Engineer: The target is an AraC-type DNA-binding domain-containing protein from Bacillales: MDYFERIQDSIEFIEKNLQGEVKITEISSKSCFSAFHFQRIFQAITGFSVQEYIRSRRLSEAAVLLKETRKNILEIALFFQYGSQEAFTRAFVNHFGLTPANYRRGGTIIKQQKKLTFWITKIR

The starting nanobody, numbered sequentially along its chain, is: QVQLVESGGGLVQPGRSLRLSCAASGYSISYLAMAWYRQAPGKQRELVASINLRDTTDYADSVKGRFTISRDNGKNTVYLQMNSLKPEDTAVYYCNVFLSDYWGQGTQVTVSS

Folding the sequences together gives this model.
């Protein structure tokens, strides 16, 4: 079994579901690994825990919405499964070093996490 | 397909250094976790060093502090700097896309007085 392909399949599943609840058991079932084995392989290849990857991706997509839309900050927070604007703001500050509001207003460049893609053979 | 070509092996005296290179083509290593393995005669192939997508490295206990894996994404090349070489390091060294079937041909390292 190509672990490489299985991890990419799980990344595709995560990416389709960033705005919803993503459970490790759902992710691992797509990979045909146990949840435990999947998480160890995921971290060994990517350098992320599964939850760290999800959080980083959600915050990065939220940053895109802050710049590209006029959605209020609470709306963005709820879209990415934060329970409040305050929770979202804390996560955004911890991750990027500035508030969502300040990021929206300013020209600060942040390092966003892009979707991981490590397929090296032809993909349909 | 990714292709991996190792170089830099050779015969050296104990205590000396070598730097192995693994030139990749066909895909960018910036999207890959990469590894070095080695196989001594009559032994199983063993993981020596790995580098993941976030540049976190890991090493076999037998080489910690002496070997360093690194990569240059601009040159699409992975390196293994081997310092303080010992006769026990004698092996064929293989570059590998970590946890895949993509292997280089190997390069021989022989450490002998």
């Amino acid at each position: 079994m190509d672990y490489f392909e299985r991890i990419q399949d799980s990344i595709e599943f995560i990416e389709k579901n960033l705005q919803g609840e993503v459970k490790i058991t759902e992710i691992s079932s797509k990979s045909c690994f146990s949840a435990f084995h999947f998480q160890r392989i995921f971290q060994a290849i990517t350098g992320f825990s599964v939850q760290e990857y999800i959080r980083s991706r959600r915050l990065s997509e939220a940053a895109v919405l802050l710049k590209e839309t006029r959605k209020n900050i609470l709306e963005i927070a709820l879209f990415f499964q934060y329970g409040s604007q305050e929770a979202f703001t804390r996560a955004f500050v911890n991750h990027f070093g500035l508030t969502p509001a300040n990021y929206r207003r300013g020209g600060t460049i942040i390092k966003q996490q892009k979707k991981l893609t490590f397929w090296i053979t032809k993909i349909r | 397909q990714v292709q991996l070509v190792e170089s830099g092996g050779g015969l050296v005296q104990p205590g000396r250094s070598l730097r192995l290179s693994c030139a990749a083509s066909g895909y960018s290593i910036s999207y890959l976790a990469m590894a070095w393995y080695r196989q001594a005669p009559g032994k199983q192939r063993e993981l020596v060093a790995s580098i993941n997508l976030r540049d976190t490295t890991d090493y076999a206990d037998s080489v910690k502090g002496r070997f360093t894996i690194s990569r240059d994404n601009g040159k699409n090349t992975v390196y293994l700097q081997m310092n303080s070489l010992k006769p026990e390091d004698t092996a064929v060294y293989y570059c590998n896309v970590f946890l895949s079937d993509y292997w280089g041909q190997g390069t021989q390292v022989t450490v002998s007085s």

Analyst: All effects on binding are judged from computed models of the complex, so neither structures nor outcomes are measured.

Engineer: Would R54L, in the binder's CDR2, be likely to compromise its hold on the target?

Analyst: Yes, the predicted hold is far weaker. R54 forms a salt bridge with target E52, hydrogen-bonds to the backbone of G47 and lies against G47 and F48. With leucine, the mutant has no reliably modelled pose, plausibly because this side chain supplies neither the charge nor the hydrogen bond. Arginine stays.

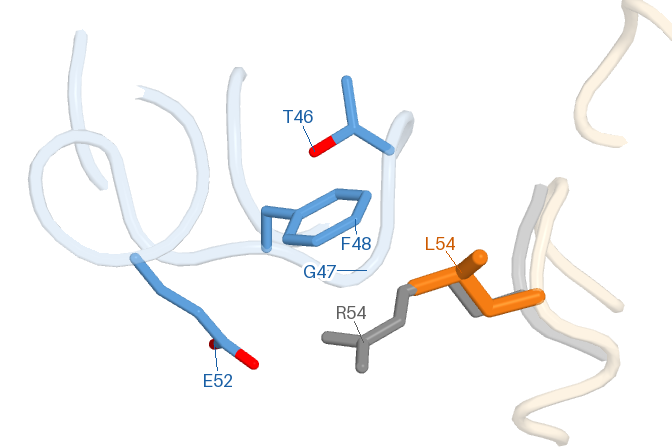
R54L overlaid on the earlier pose, with the old side chain gray, the new one orange and target T46, G47, F48 and E52 blue. Dashes in these pictures mark polar contacts in a single prediction; the text follows the consensus of the predictions, so the two can differ.

Engineer: Does S28L, in CDR1, compromise binding relative to the starting design?

Analyst: No, it's a predicted improvement. Serine has no steady contact, while leucine just grazes target I120, and binder Y102 loses its contact with that residue. A greasier side chain may suit this hydrophobic spot, but so light a touch hardly explains the gain. This mutant becomes the baseline, the design that subsequent substitutions build on.

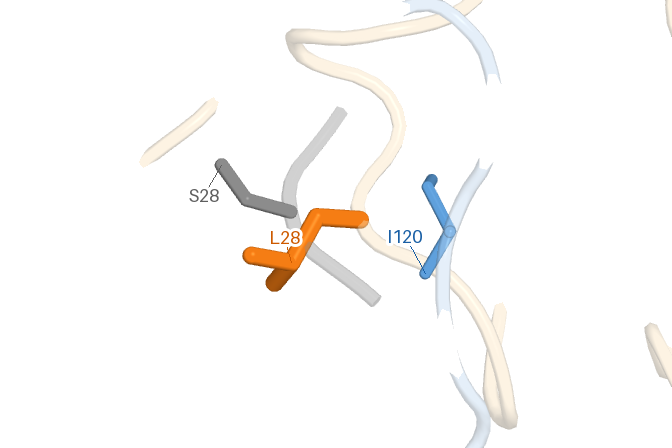
S28L beside target I120.

Engineer: Tell me whether Y27N, next door, leaves binding better or worse than the baseline.

Analyst: Neither; predicted binding looks about equal. Asparagine gives up the tyrosine's contact with target I120, while binder Y31 picks up target T117 and binder F98 picks up target A44. Those gains may offset the loss. The baseline keeps Y27.

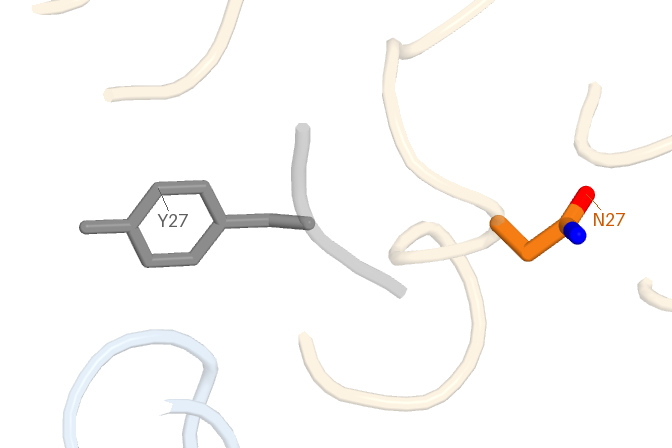
Y27N with the old binder overlaid on the new pose and no target residue near enough to draw.

Engineer: Does R54K confer improved recognition of the target?

Analyst: No, modelled recognition worsens. Lysine still rests on target G47 and F48, but loses the E52 salt bridge, the G47 hydrogen bond and the T46 contact. Binder L32 and N52 also let go of target F4 and T46, respectively. Positive charge alone seems insufficient without arginine's reach and spread of hydrogen-bond donors, so R54 remains.

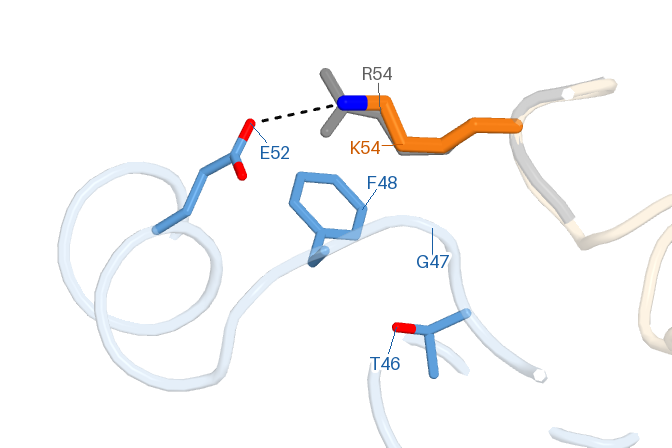
R54K with target T46, G47, F48 and E52.

Engineer: If L28D and Y31I were made together in CDR1, would binding suffer?

Analyst: Yes, it is predicted to suffer badly. In the baseline, L28 brushes target I120, and Y31 brushes target F4, T117 and F118. The mutant has no dependable pose and is dropped. A charged aspartate among hydrophobic groups could be costly, but its effect can't be separated from that of the isoleucine.

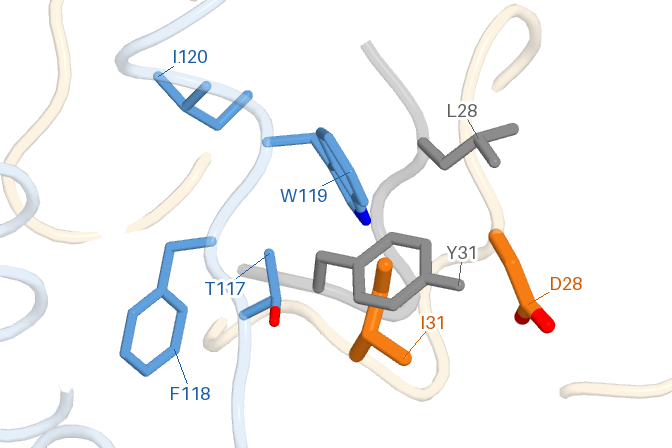
L28D and Y31I with target T117, F118, W119 and I120.

Engineer: How would you characterise the impact of Y27V in CDR1, plus D101S in CDR3, on the bound state?

Analyst: The modelled bound state is stabilised. Valine keeps the contact with target I120. D101 has no steady partner, whereas serine hydrogen-bonds to target D2 through both backbone and side chain, perhaps helped by removing repulsion between two aspartates. Binder N52 also gains target G47, and binder Y102 regains target I120. This comparison can't divide the credit, and both substitutions join S28L in the baseline.

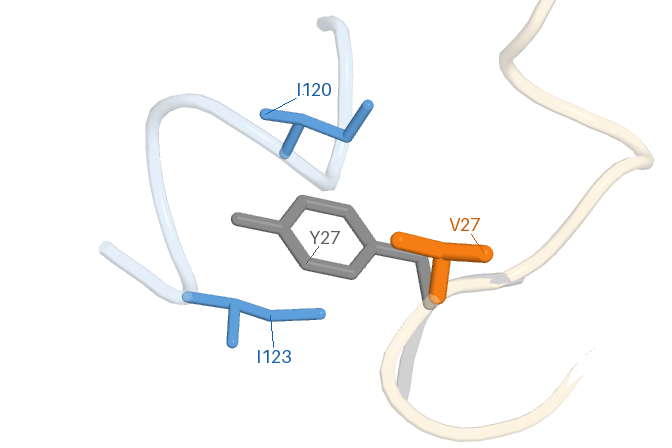
Y27V with target I120 and I123.

Engineer: Would Y31K be likely to loosen the binder's hold?

Analyst: Unlikely; the predicted hold stays about the same. Tyrosine leans on target W119 in this baseline, and so does lysine, whose long hydrocarbon stem can probably stand in for the ring. With nothing gained, Y31 is kept.

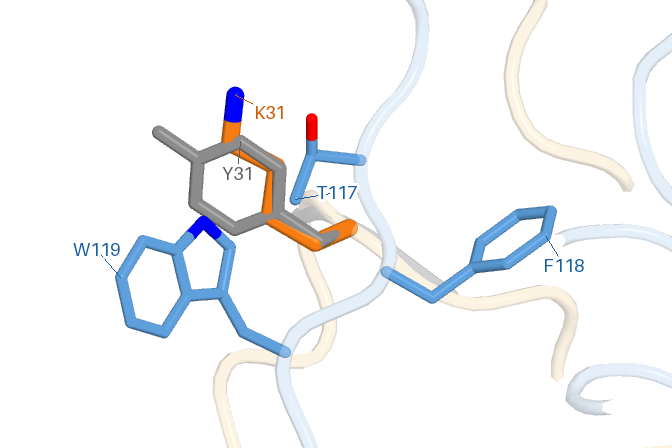
Y31K with target T117, F118 and W119.

Engineer: Does N52F, in CDR2, compromise binding relative to the baseline?

Analyst: Yes, and severely, in the prediction. The binder's asparagine fits against target I45, T46 and G47, where a helix runs into a loop. With phenylalanine, no convincing placement emerges, which suggests that the ring is too bulky for this close approach. N52 stays.

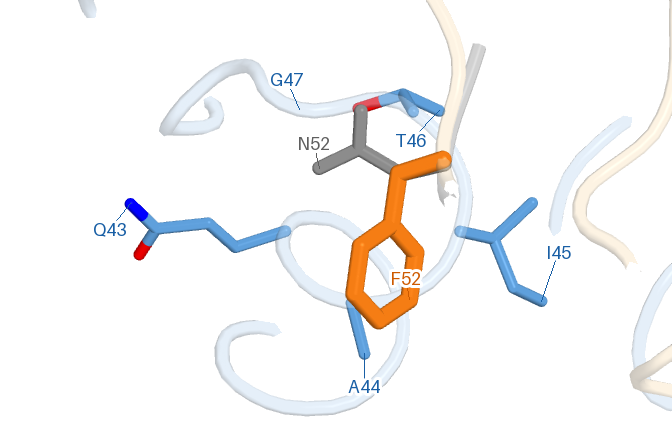
N52F overlaid on the earlier pose, with target Q43 through G47.

Engineer: Does L32M, in CDR1, leave the nanobody binding better or worse?

Analyst: Better, as modelled. Leucine touches target I120, while methionine lies against three target aromatics, F4, F118 and W119. Its flexible, sulfur-containing chain probably fits among the rings more readily than branched leucine. Binder L28 also gains a backbone-to-backbone hydrogen bond with target W119, and binder V2 and Y31 gain target I120 and F118, respectively. M32 enters the baseline.

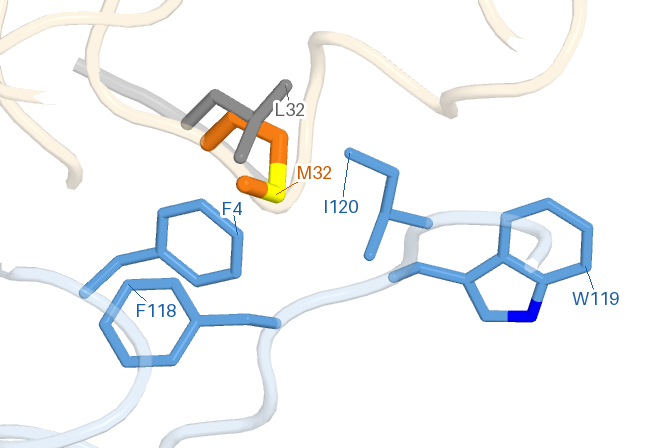
L32M with target F4, F118, W119 and I120.

Engineer: Do F98S and Y102F together, in CDR3, improve recognition?

Analyst: No, predicted recognition is far worse. F98 normally sits on target A44, and Y102 on target F4 and I120, but this mutant can't be placed with confidence. Losing the ring at 98 might remove packing or support for the loop, though the missing hydroxyl at 102 could contribute. Neither is kept.

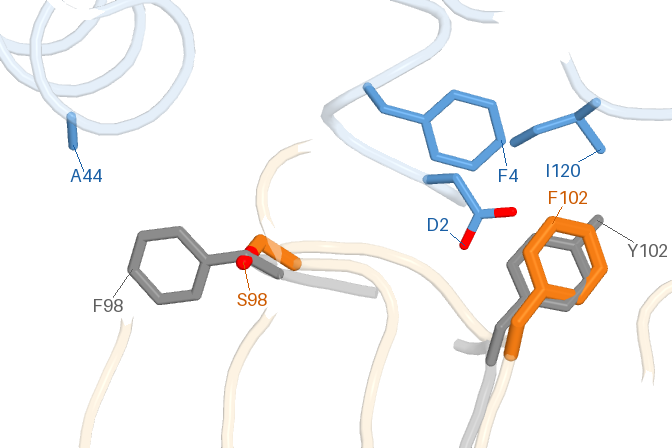
F98S and Y102F with target D2, F4, A44 and I120.

Engineer: If Y102F were paired with S101G instead, would binding suffer?

Analyst: Yes, binding is expected to suffer. Phenylalanine preserves the contacts with target F4 and I120, but glycine loses both hydrogen bonds to target D2, and binder S100 loses D2 as well. That points toward position 101, although neither substitution is isolated. The baseline is unchanged.

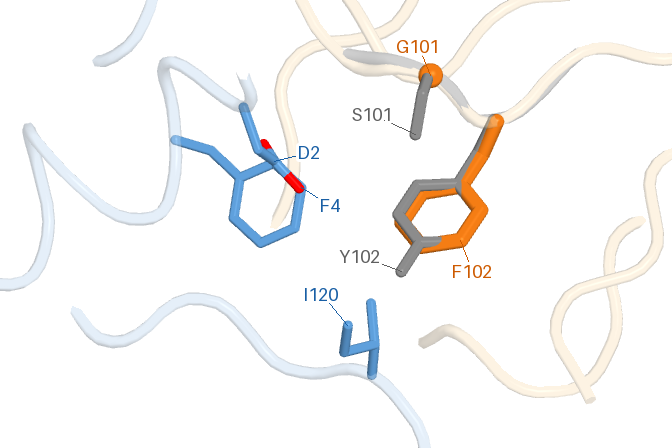
S101G and Y102F with target D2, F4 and I120.

Engineer: What impact does S100W, also in CDR3, have on the bound state?

Analyst: The computed bound state is strongly destabilised. Serine tucks against target D2 and F4, while tryptophan finds no lasting contact. Binder V27 and A33 gain target W119 and F4, respectively, but binder V2 and V27 lose target I120, and binder G26 loses its backbone pairing with target T121. The large ring probably doesn't fit and shifts the binder. S100 stays.

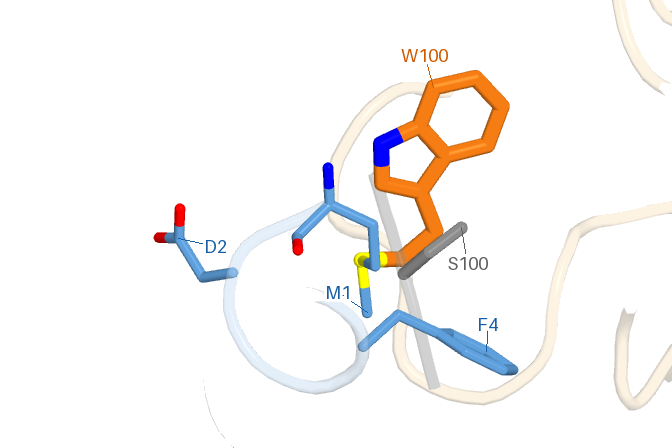
S100W with target M1, D2 and F4.

Engineer: Would the neighbouring substitution, L99S, be likely to compromise the hold?

Analyst: Yes, the predicted hold weakens greatly. Yet serine keeps the backbone hydrogen bond with target Y3 and still touches Y3 and I45. Elsewhere, binder M32 and F98 gain target I120 and I45, while binder V2 and V97 lose target I120 and F4. These exchanges don't explain so large a drop; leucine may simply bury more hydrophobic surface. L99 is retained.

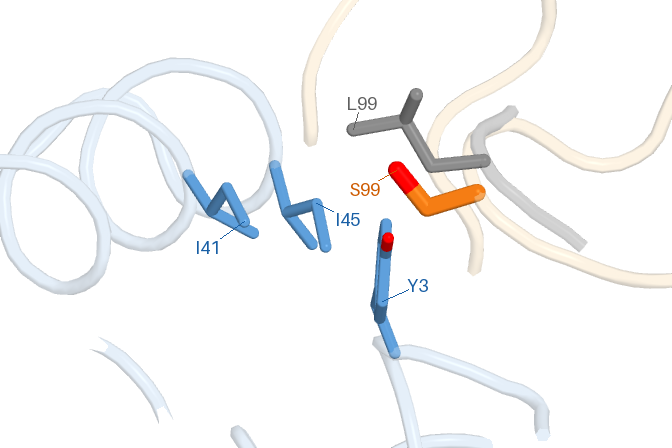
L99S with target Y3, I41 and I45.

Engineer: Back in CDR1, does L28P compromise binding relative to the baseline?

Analyst: Yes, modelled binding is weaker. Proline still touches target W119, but the backbone hydrogen bond to it disappears, consistent with proline having no amide hydrogen to donate. Binder G26 also loses its bonds to target T121, and binder V27 loses target I120, although binder M32 gains it. Leucine stays.

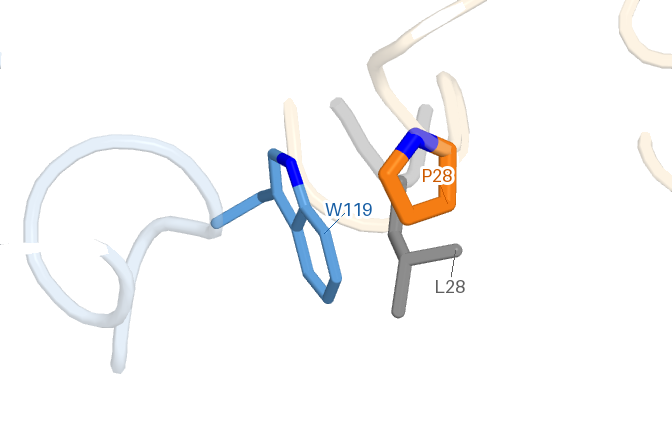
L28P beside target W119.

Engineer: Tell me whether Y31L makes for better or worse binding.

Analyst: Neither; the two are predicted to bind about equally. Tyrosine now contacts target T117, F118 and W119, while leucine keeps only W119. As lysine is also tolerated here, the ring's extra contacts seem to add little. The baseline retains Y31.

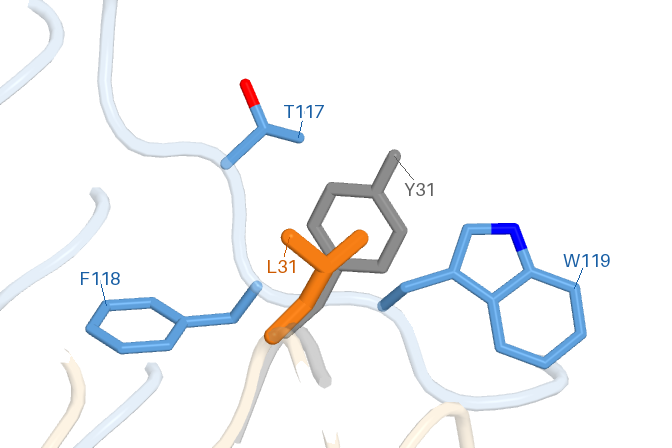
Y31L with target T117, F118 and W119.

Engineer: Does combining L53I in CDR2 with S101P in CDR3 confer improved recognition?

Analyst: No, computed recognition worsens sharply. Isoleucine keeps the backbone bond to target I45 and the contacts with T46 and F118, but trades packing on L116 for I45. Proline touches target D2 without either of serine's hydrogen bonds. Binder N52 and F98 lose target G47 and A44, while binder R54 gains target T46. The lost D2 bonds are a plausible cause, but either substitution could be responsible, and both are dropped.

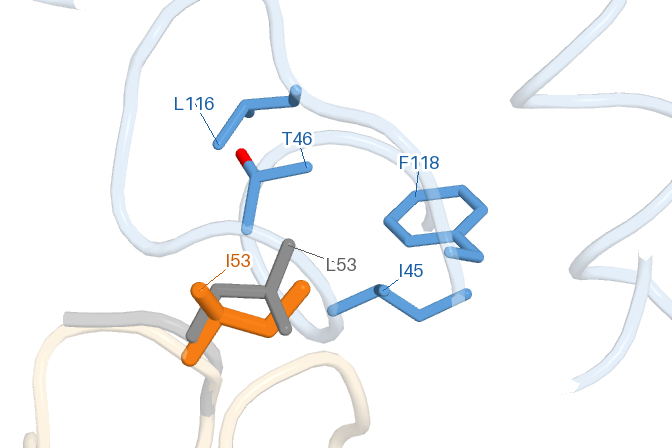
L53I with target I45, T46, L116 and F118.

Engineer: If V27Y restored the original tyrosine, would binding suffer?

Analyst: Yes, the prediction is that it would. Tyrosine reaches target W119 as well as I120, but the hydrogen bonds from binder G26 to target T121 and from binder L28 to target W119 vanish. This isolates a benefit of valine in the current baseline, probably that its smaller size lets the backbones meet. V27 stays.

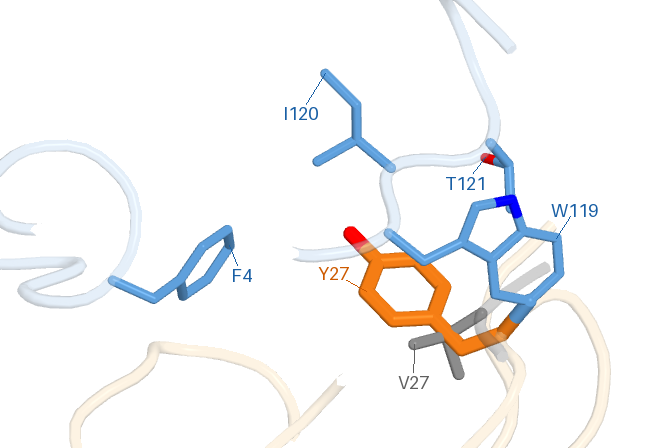
V27Y with target F4, W119, I120 and T121.

Engineer: How would you characterise the effect of V27S on the bound state?

Analyst: It is destabilised in the model. Serine loses valine's packing on target I120 and only skims W119 and T121. Binder G26 and L28 lose their backbone pairing and binder V2 leaves target I120, though binder L99 gains target I41. Small size alone seems insufficient, so valine is kept. Asparagine's earlier tie with tyrosine may mean that neither offers valine's compact hydrophobic fit.

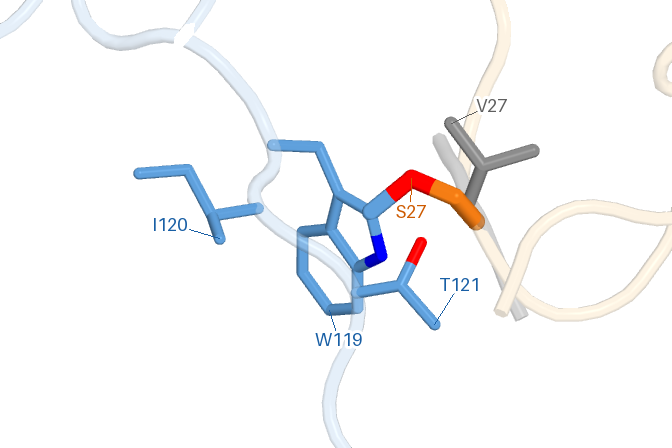
V27S with target W119, I120 and T121.

Engineer: Would M32Y be likely to compromise the binder's hold?

Analyst: Yes, the expected hold is far weaker. Tyrosine keeps target F4, F118 and W119, adds I120, and hydrogen-bonds to the backbone of W119 and I120. However, binder L28 loses its backbone bond with target W119, binder G26 loses a bond to target T121, and binder V27 comes off target I120. The rigid ring appears to win its contacts at the expense of the rest of CDR1. M32 stays.

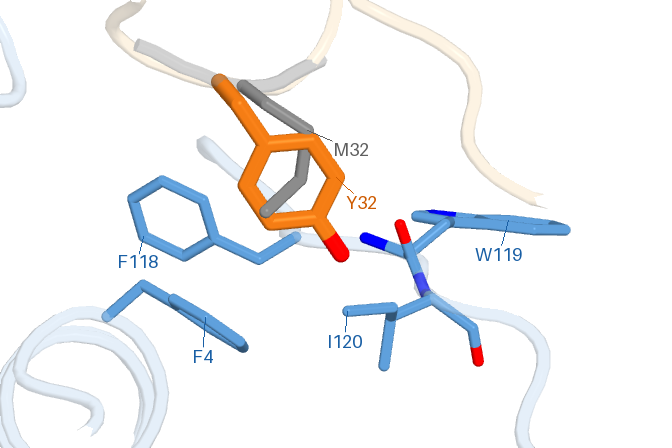
M32Y with target F4, F118, W119 and I120.

Engineer: Which design is best overall?

Analyst: The one carrying Y27V, S28L, L32M and D101S. It is predicted to bind far better than the start, with a confidently modelled interface: QVQLVESGGGLVQPGRSLRLSCAASGVLISYMAMAWYRQAPGKQRELVASINLRDTTDYADSVKGRFTISRDNGKNTVYLQMNSLKPEDTAVYYCNVFLSSYWGQGTQVTVSS

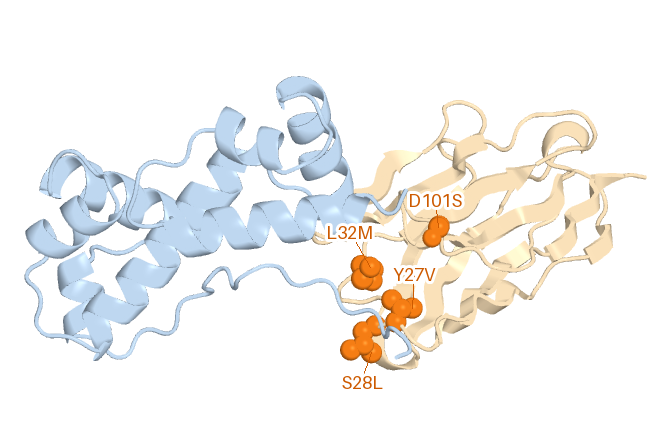
The whole final complex, with the target pale blue, the binder pale orange and the side chains that differ from the start as orange spheres.

Engineer: What does this target want from a binder?

Analyst: The predictions favor a CDR1 whose backbone pairs with the target's, binder G26 with target T121 and binder L28 with target W119. That goes with a compact hydrophobic valine at 27 against target I120, leucine at 28, and flexible methionine at 32 among target F4, F118 and W119. Binder position 31 is more forgiving, accepting lysine or leucine.

In CDR2, they favor the modestly sized asparagine at 52 and arginine at 54, which reaches both target E52 and the G47 backbone. In CDR3, they favor leucine at 99 against target Y3 and I45, and a small residue at 100. Serine at 101, bonding to target D2, also looks useful, but like binder L53, F98 and Y102, it is only ever changed alongside another position.

They disfavor large rings at binder positions 27, 32, 52 and 100, serine at 27 or 99, proline at 28, and leucine or even lysine at 54. Extra side-chain contacts don't improve predicted binding here when they come at the cost of CDR1's backbone hydrogen bonds.